A Minibinder Against a DUF615 Domain-Containing Protein, One Variant at a Time

The target is a DUF615 domain-containing protein from Gammaproteobacteria.

Target sequence: MNSKPSKSAKKREAQAIDSLANRLLALTDEQLASIPVRDELRDVIMATRKMTSRSALRRQRLYLAKQLRNTDCTEIRDACNKMDRSKRGEQRLFHQAEKWRDRFLSERSAALTAFSNVTGRDCERLQQLVDDLGRNMPESRERQLGREIFREIHTELSAVVQDNAPNL

Starting minibinder sequence: MSLEDLSPEEYEANAKRYVAEYMELAREALRTGSPEDIEKAREMRRKIRTDHPVWALAIPDDLEELQ

Here is the predicted structure of the unmutated complex.
């Protein structure tokens, strides 16, 4: 019968706690605000992040790990994982919006046609912005239009994500 | 057939079919935990990211996000 915890299983649990502690210490104040930690633990994390001494950081990280071992970390871990997924998704969306904006600026109407085909969406605002693009346009105006085009592309791509996200 | 030859409607149908196939592979991989099943799902995700990069935005980065 192989149901009893092994030395390897205890090591993996300790490593998971250490990893969570390190993750929490890497958060910004705004990110930490979204994590369901009790106020005492939140204060420890915030104070530890400001430390510059290697020995002080080590001691405080060990203290945090000890507190986490005595806490049910399910909600904390779930919130961290959700935040990580959201951040990666936002980065991919931003990258696609940048690539499409560059295509719009170089290909104009052809880019709009391609974008509408791949998204299945018609955006009147993007059509208007493409109509405003000119070859002899001042650089400041082109940058402004580029930002507006990016914003509209980002909105349309966000809708594609919402409409087609796998439901669980 | 090349994706450049597809009509907009055919392109969308192709994308939806690929996403549906990915979802089935990912769910099986999560059920079994098998490295072979995980790789099948990841390979399909790479194909979608290549052929349908906009539709790939709706696909989570980790398989566990589908639970």
């Amino acid at each position: 019968m192989n149901s009893k915890p092994s030395k390897s299983a205890k090591k993996r649990e300790a490593q998971a706690i250490d990893s969570l502690a390190n993750r929490l210490l890497a958060l910004t104040d705004e990110q930490l605000a979204s994590i369901p930690v009790r106020d005492e633990l939140r204060d420890v994390i915030m104070a530890t992040r400001k430390m510059t001494s290697r020995s002080a950081l080590r001691r405080q990280r060990l203290y945090l790990a000890k507190q986490l071992r005595n806490t049910d970390c399910t909600e904390i871990r779930d919130a961290c994982n959700k935040m990580d997924r959201s951040k990666r998704g936002e980065q991919r969306l931003f990258h696609q919006a940048e690539k499409w904006r560059d295509r719009f600026l170089s290909e104009r109407s052809a880019a709009l046609t391609a974008f509408s085909n791949v998204t299945g969406r018609d955006c009147e605002r993007l059509q208007q912005l493409v109509d405003d693009l000119g070859r002899n346009m001042p650089e400041s105006r082109e940058r402004q239009l580029g930002r507006e085009i990016f914003r509209e592309i980002h909105t349309e791509l966000s809708a594609v994500v919402q409409d087609n996200a796998p439901n669980l | 057939m090349s994706l450049e030859d597809l009509s907009p409607e055919e392109y969308e149908a192709n994308a939806k079919r690929y996403v549906a196939e990915y979802m089935e592979l990912a769910r099986e991989a999560l059920r079994t935990g098998s490295p072979e099943d995980i790789e099948k799902a990841r390979e399909m995700r790479r194909k979608i990211r290549t052929d349908h990069p906009v539709w790939a935005l709706a696909i989570p980065d980790d398989l566990e996000e589908l639970q």

Every structure and every binding outcome described here is computed, and none has been measured.

The first variant carries four mutations: tryptophan in place of Tyr11, leucine in place of Val54, valine in place of Ala58 and glutamate in place of Asp62. Judged against the reference, which for now is the starting design, this variant's hold on the target is predicted to be much looser. In the reference, Tyr11 on the binder's first helix packs against the target's Val118, Val54 and Ala58 on its third helix meet the target's Leu157, Val160 and Asn164, and Asp62 in the tail loop pairs with the target's Arg88. The variant's modelled pose is too uncertain to show which contacts survive. Three of the new side chains are bulkier than the old, so crowding is a possible cause, but the mutations cannot be separated. The reference stays.

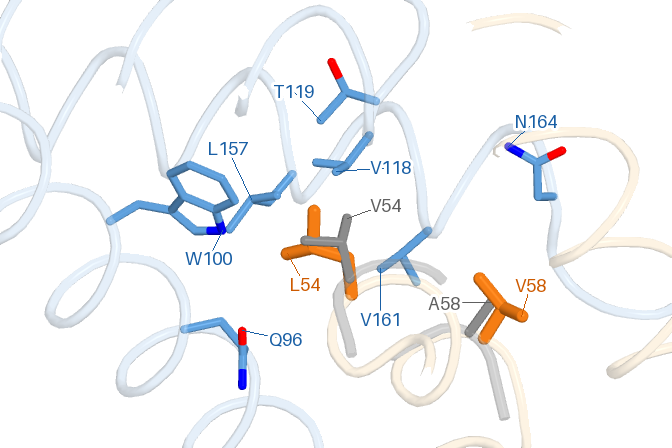
Leucine in place of Val54 and valine in place of Ala58, with the old side chains in gray, the new in orange and the target's residues, among them Leu157, Val161 and Asn164, in blue. Dashes in these pictures mark polar contacts in a single prediction; the discussion ignores those that don't recur across predictions.

The next variant changes the tail loop: tyrosine in place of Pro60, lysine in place of Asp61, asparagine in place of Asp62 and histidine in place of Leu66. One would expect this variant, compared with the reference, to bind the target much more weakly. Asp61 makes salt bridges with the target's Arg88 and Arg92, Asp62 makes another with Arg88, and Leu66 rests on the target's Leu168. No trustworthy placement emerges for the variant. Lysine brings positive charge towards two arginines, which probably hurts, though the other three mutations may share the blame. The reference is unchanged.

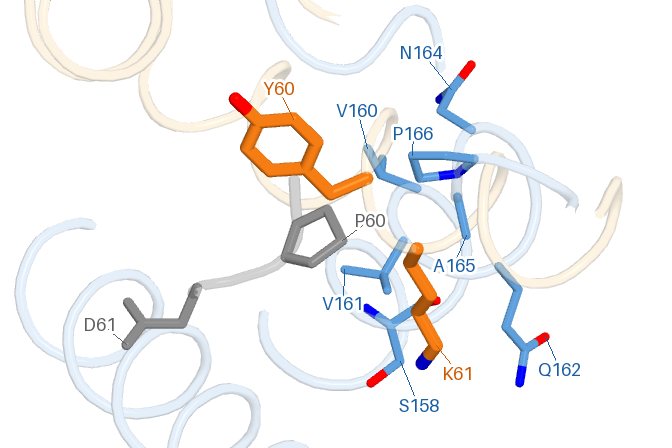
Lysine in place of Asp61 and tyrosine in place of Pro60, laid onto the earlier design's pose, near the target's Val160, Ala165 and Pro166.

Now a single mutation on the third helix, phenylalanine in place of Leu57. The Leu57 variant binds the target much worse, probably. Leu57 sits among the target's Arg92, Leu93, Gln96 and Leu157, and the model of the variant is too unsure to say what phenylalanine touches. Both residues are greasy, so the likelier problem is the size and shape of the aromatic ring. The reference keeps its leucine.

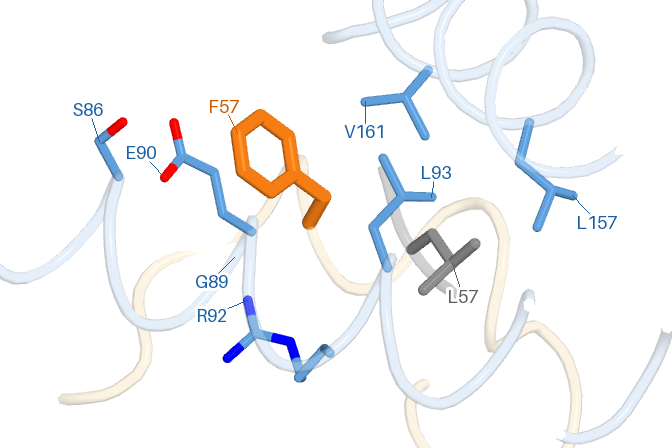
Phenylalanine in place of Leu57, near the target's Arg92, Leu93 and Leu157.

Serine in place of Ile59 comes next, in the loop just after the third helix. Judged against the reference, the Ile59 variant's hold on the target is predicted to be much looser. Ile59 only grazes the target's Arg92, so its contacts do not explain so large an effect. Serine is smaller and polar, and the loss of a greasy side chain may unsettle the binder itself. The variant's pose cannot be relied on, and the reference stands.

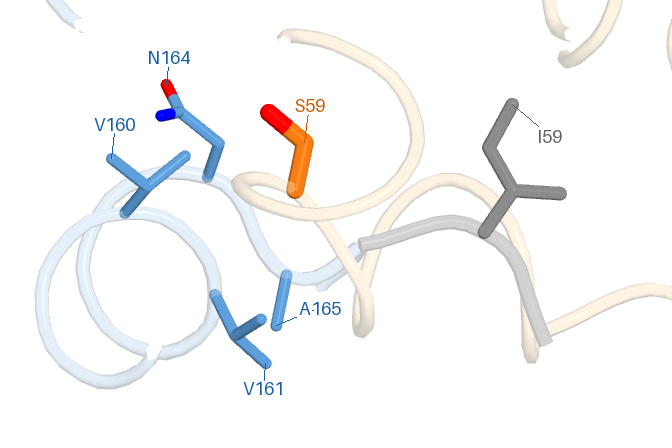
Serine in place of Ile59, laid onto the earlier design's pose, near the target's Val160, Val161, Asn164 and Ala165.

Another variant combines phenylalanine in place of Tyr11, isoleucine in place of Leu57, asparagine in place of Glu65 and histidine in place of Gln67. One would expect it, compared with the reference, to bind the target much more weakly. Tyr11 and Leu57 both lose their original side chains, and Glu65, which packs on the target's Arg85 and pairs with Arg88, loses its charge. Gln67, at the chain's end, has no steady contact to lose. The absence of that negative charge beside arginines is a plausible factor, but the model gives no dependable pose and the four mutations stay entangled. The reference is kept.

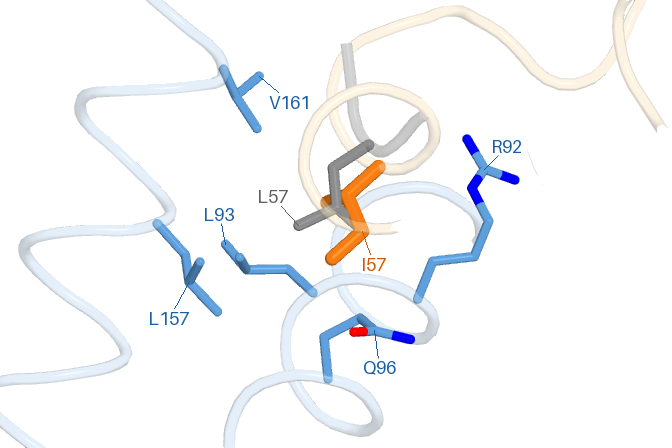
Isoleucine in place of Leu57, laid onto the earlier design's pose, near the target's Arg92, Leu93, Gln96, Leu157 and Val161.

The last residue is then changed alone, with tyrosine in place of Gln67. The Gln67 variant binds the target about equally, probably. Neither side chain makes a steady contact with the target, which fits the lack of effect: an aromatic ring offers little where it has nothing to lie against. The reference is not replaced.

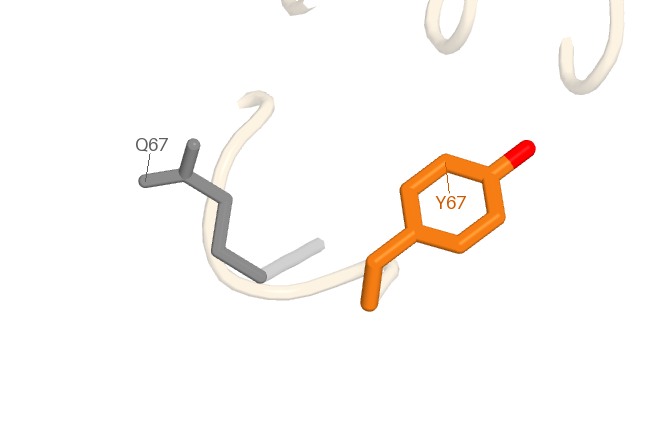
Tyrosine in place of Gln67, with the old binder laid onto the new pose and no target residue close enough to be drawn.

Isoleucine in place of Pro60 tests the tail loop with one mutation. Judged against the reference, the Pro60 variant's hold on the target is predicted to be much looser. Pro60 has only a marginal contact with the target's Arg92, and the variant settles into no reliable pose. Isoleucine is bulkier than proline, and that extra bulk may disturb the loop. The reference remains as it was.

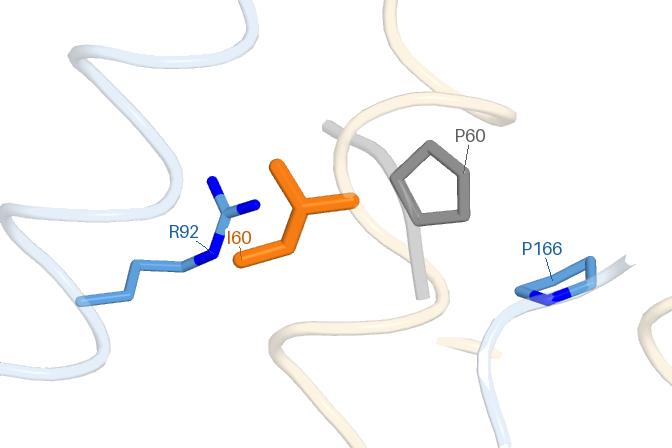
Isoleucine in place of Pro60, laid onto the earlier design's pose, near the target's Arg92 and Pro166.

Four mutations follow together: phenylalanine in place of Tyr11, lysine in place of Arg27, isoleucine in place of Arg49 and glutamine in place of Leu66. One would expect this variant, compared with the reference, to bind the target much more weakly. Arg49, on the second helix, lies close to the target's Arg92, a meeting of like charges, yet a variant that removes it still fares badly. Leu66 gives up a greasy side chain next to the target's Leu168, which may matter, but the modelled pose is too doubtful to assign a cause. The reference carries on.

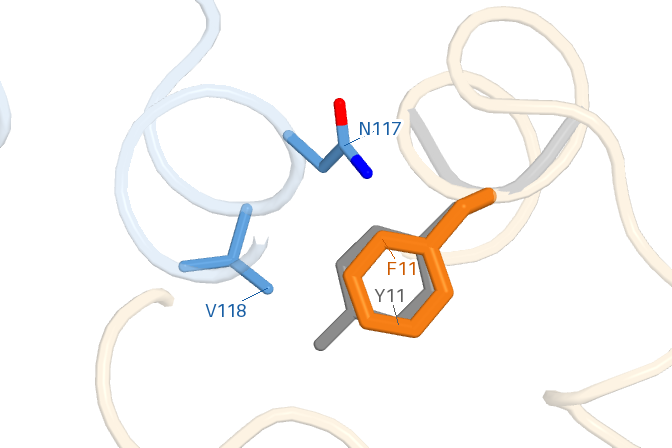
Phenylalanine in place of Tyr11, laid onto the earlier design's pose, near the target's Asn117 and Val118.

Position 60 returns, this time with alanine in place of Pro60. The Pro60 variant binds the target better, probably. Alanine itself makes no steady contact. The gains are elsewhere: the side chain of Arg27 hydrogen-bonds to the backbone of the target's Asn167, and Leu30 and Asp62 now pack on the target's Leu168. A small side chain at position 60 may let its neighbours settle closer. This variant becomes the reference.

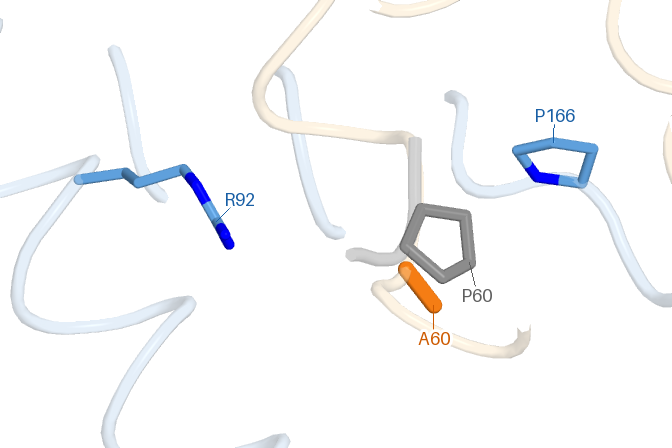
Alanine in place of Pro60, near the target's Arg92 and Pro166.

On the first helix, methionine in place of Glu12 is added to the new reference. Judged against that reference, the Glu12 variant's hold on the target is predicted to be firmer. Glu12 has no steady contact, while Met12 packs on the target's Thr119. A long, uncharged side chain probably suits this patch better than a charged one. The mutation is carried forward in a new reference.

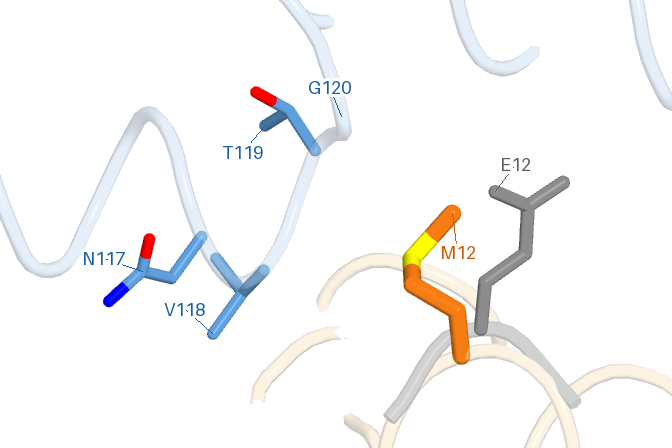
Methionine in place of Glu12, near the target's Asn117, Val118, Thr119 and Gly120.

The next four are valine in place of Met23, alanine in place of Leu30, methionine in place of Arg49 and arginine in place of Glu65. One would expect this variant, compared with the reference, to bind the target much more weakly. Met23 packs on the target's Pro166 and Leu168, Leu30 also covers Leu168, and Glu65 pairs with Arg85. The variant trims two greasy side chains and sets a positive charge near an arginine, any of which could contribute. Its pose is not secure enough to tell them apart, so the reference holds.

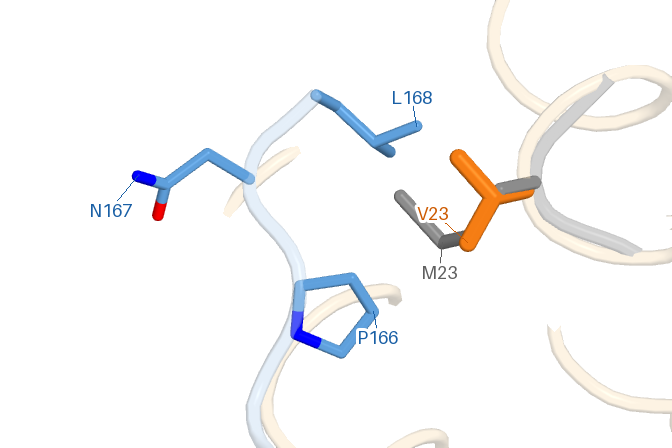
Valine in place of Met23, laid onto the earlier design's pose, near the target's Pro166, Asn167 and Leu168.

Here the mutations are lysine in place of Glu4, glutamine in place of Asn14, tyrosine in place of Trp55 and proline in place of Ala60, which restores the original residue. This variant binds the target better, probably. Positions 4, 14 and 60 have no steady contact before or after. Tyr55, on the third helix, keeps tryptophan's side-chain hydrogen bond to the backbone of the target's Val118 and its packing on Asn164, and adds contacts with Val118 and Val160. The smaller ring may fit more closely, though the gain belongs to the set of four. Some contacts are lost, including those of Met12 with Thr119 and Leu30 with Leu168. All four mutations enter the new reference.

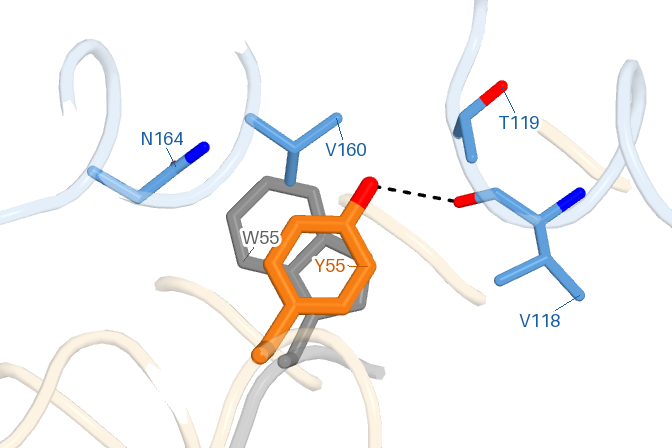
Tyrosine in place of Trp55, near the target's Val118, Thr119, Val160 and Asn164.

Near the start of the first helix, valine takes the place of Pro8. Judged against the reference, the Pro8 variant's hold on the target is predicted to be looser. Both side chains pack on the target's Asn117, so the contacts do not explain the loss. Proline's greater rigidity may be part of it. The reference keeps Pro8.

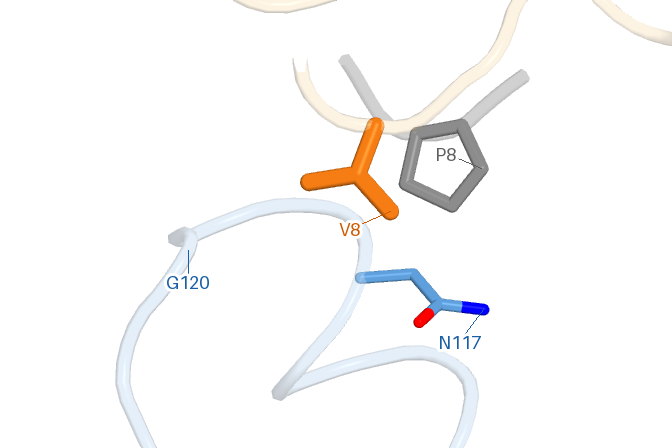
Valine in place of Pro8, near the target's Asn117 and Gly120.

A second proline is tested with isoleucine in place of Pro53, at the start of the third helix. One would expect the Pro53 variant, compared with the reference, to bind the target much more weakly. Either residue makes only fleeting contact with the target's Gln96. Elsewhere, Glu65 gains a salt bridge with Arg88 while Asp62 loses its packing on Arg85. These small shifts do not account for so large a drop, and the reference stays.

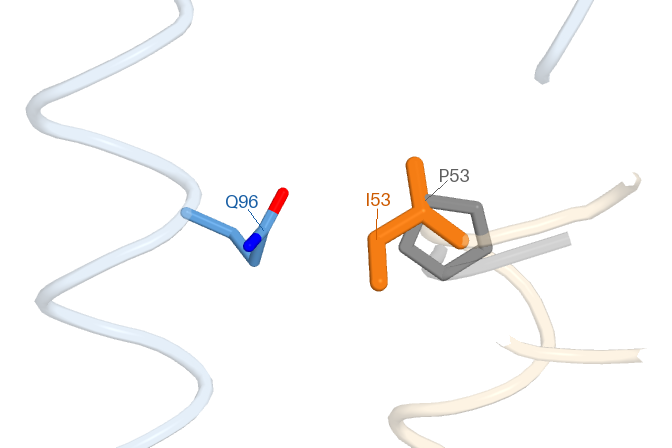
Isoleucine in place of Pro53, near the target's Gln96.

Next come arginine in place of Met12, leucine in place of Val54, alanine in place of Glu65 and glutamate in place of Leu66. This variant binds the target worse, probably. Arg12 does gain a side-chain hydrogen bond to the backbone of the target's Asn117, and Leu54 reaches Trp100 but leaves Val160. Against that, Ala65 loses the salt bridge with Arg85, and Glu66 loses the packing on Leu168. Those two losses, one of charge and one of greasy contact, may outweigh the gains. The reference is retained.

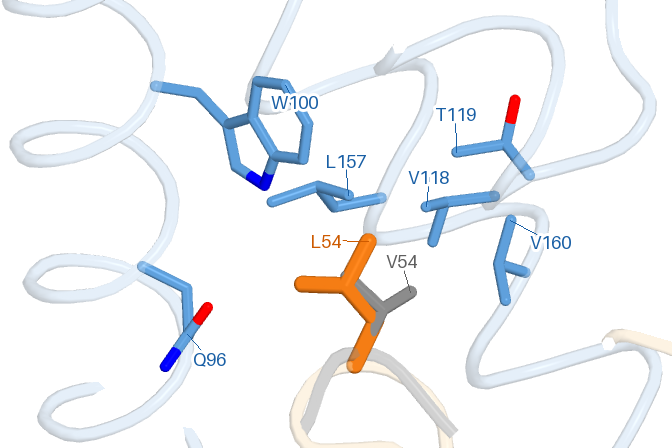
Leucine in place of Val54, near the target's Trp100, Val118, Leu157 and Val160.

A lone mutation puts glycine in place of Ala58 on the third helix. Judged against the reference, the Ala58 variant's hold on the target is predicted to be much looser. Ala58 packs on the target's Val161 and Asn164. Glycine has no side chain to fill that space and also tends to loosen helices, a likely reason why the model finds no firm pose. Alanine stays in the reference.

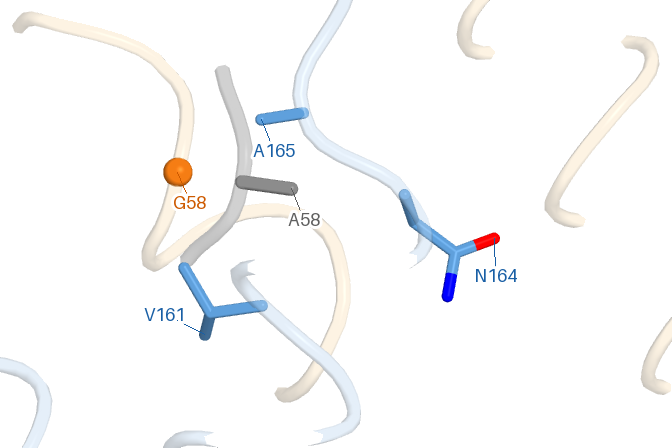
Glycine in place of Ala58, laid onto the earlier design's pose, near the target's Val161, Asn164 and Ala165.

Four more arrive together: arginine in place of Tyr11, aspartate in place of Arg49, leucine in place of Val54 and valine in place of Ala58. One would expect this variant, compared with the reference, to bind the target much more weakly. Arg11 loses the target's Val118, Leu54 keeps only Leu157, and Val58 keeps Asn164 but not Val161. Asp49 has the charge to attract Arg92, yet forms no steady contact with it. Swapping an aromatic ring for a charged chain beside a valine is a probable cost, but not one that can be isolated. The reference does not change.

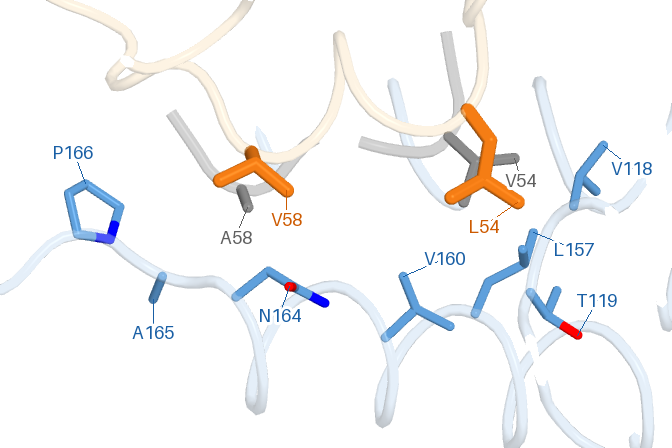
Leucine in place of Val54 and valine in place of Ala58, near the target's Val118, Leu157, Val160 and Asn164.

Another variant has tryptophan in place of Tyr11, alanine in place of Lys16, phenylalanine in place of Tyr55 and glutamate in place of Asp62. It binds the target much worse, probably. Trp11 still packs on the target's Val118. Phe55, lacking tyrosine's hydroxyl, loses the hydrogen bond to the backbone of Val118, and Glu62 loses both its packing on Arg85 and its salt bridge with Arg88. Those lost polar contacts may explain much of the drop, though not in known shares. The reference is left in place.

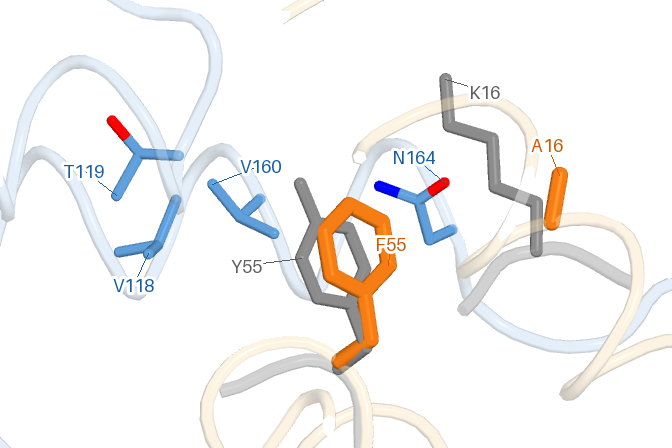
Phenylalanine in place of Tyr55 and alanine in place of Lys16, near the target's Val118, Thr119, Val160 and Asn164.

The best design overall is therefore the last reference, which differs from the start by Lys4, Met12, Gln14 and Tyr55, and is predicted to bind the target much better than the starting design does.

Final minibinder sequence: MSLKDLSPEEYMAQAKRYVAEYMELAREALRTGSPEDIEKAREMRRKIRTDHPVYALAIPDDLEELQ

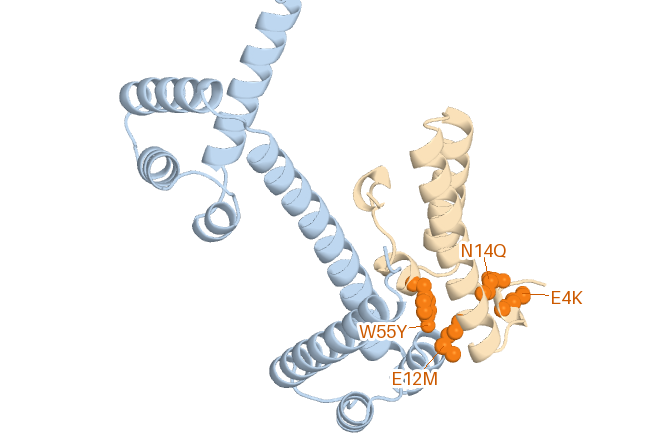
The whole final complex, with the target in pale blue, the binder in pale orange and the side chains that differ from the start as orange spheres.

What does this target want from a binder? The predictions favor a greasy third helix with one polar anchor. Leu57 covers the target's Arg92, Leu93, Gln96 and Val161, and phenylalanine there is predicted to be costly. Ala58 should stay small but not vanish: glycine alone does badly, and valine appears only in losing groups. Val54 is best left alone, with the same doubt about leucine. At position 55 tyrosine looks like a good choice, since it packs and also hydrogen-bonds to the backbone of Val118.

On the first helix, an uncharged methionine at position 12 is favored over glutamate. Tyr11 faces Val118, and no replacement tried there appears in a successful variant, although each came with other mutations. Pro8 and Pro53 are better kept, for reasons the contacts do not show.

In the tail, the target's Arg85, Arg88 and Arg92 call for negative charge, supplied by Asp61, Asp62 and Glu65, while Leu66 offers Leu168 a greasy partner. Variants that alter these residues all do worse, but always in groups. Position 60 accepts proline or alanine, and isoleucine is predicted to harm it. Ile59 should remain greasy. Removing Arg49, despite its like charge near Arg92, never accompanies a gain. The things to avoid, then, are positive charge facing the arginines, added bulk in the tight spots of the third helix, and polar side chains where the target offers greasy ones.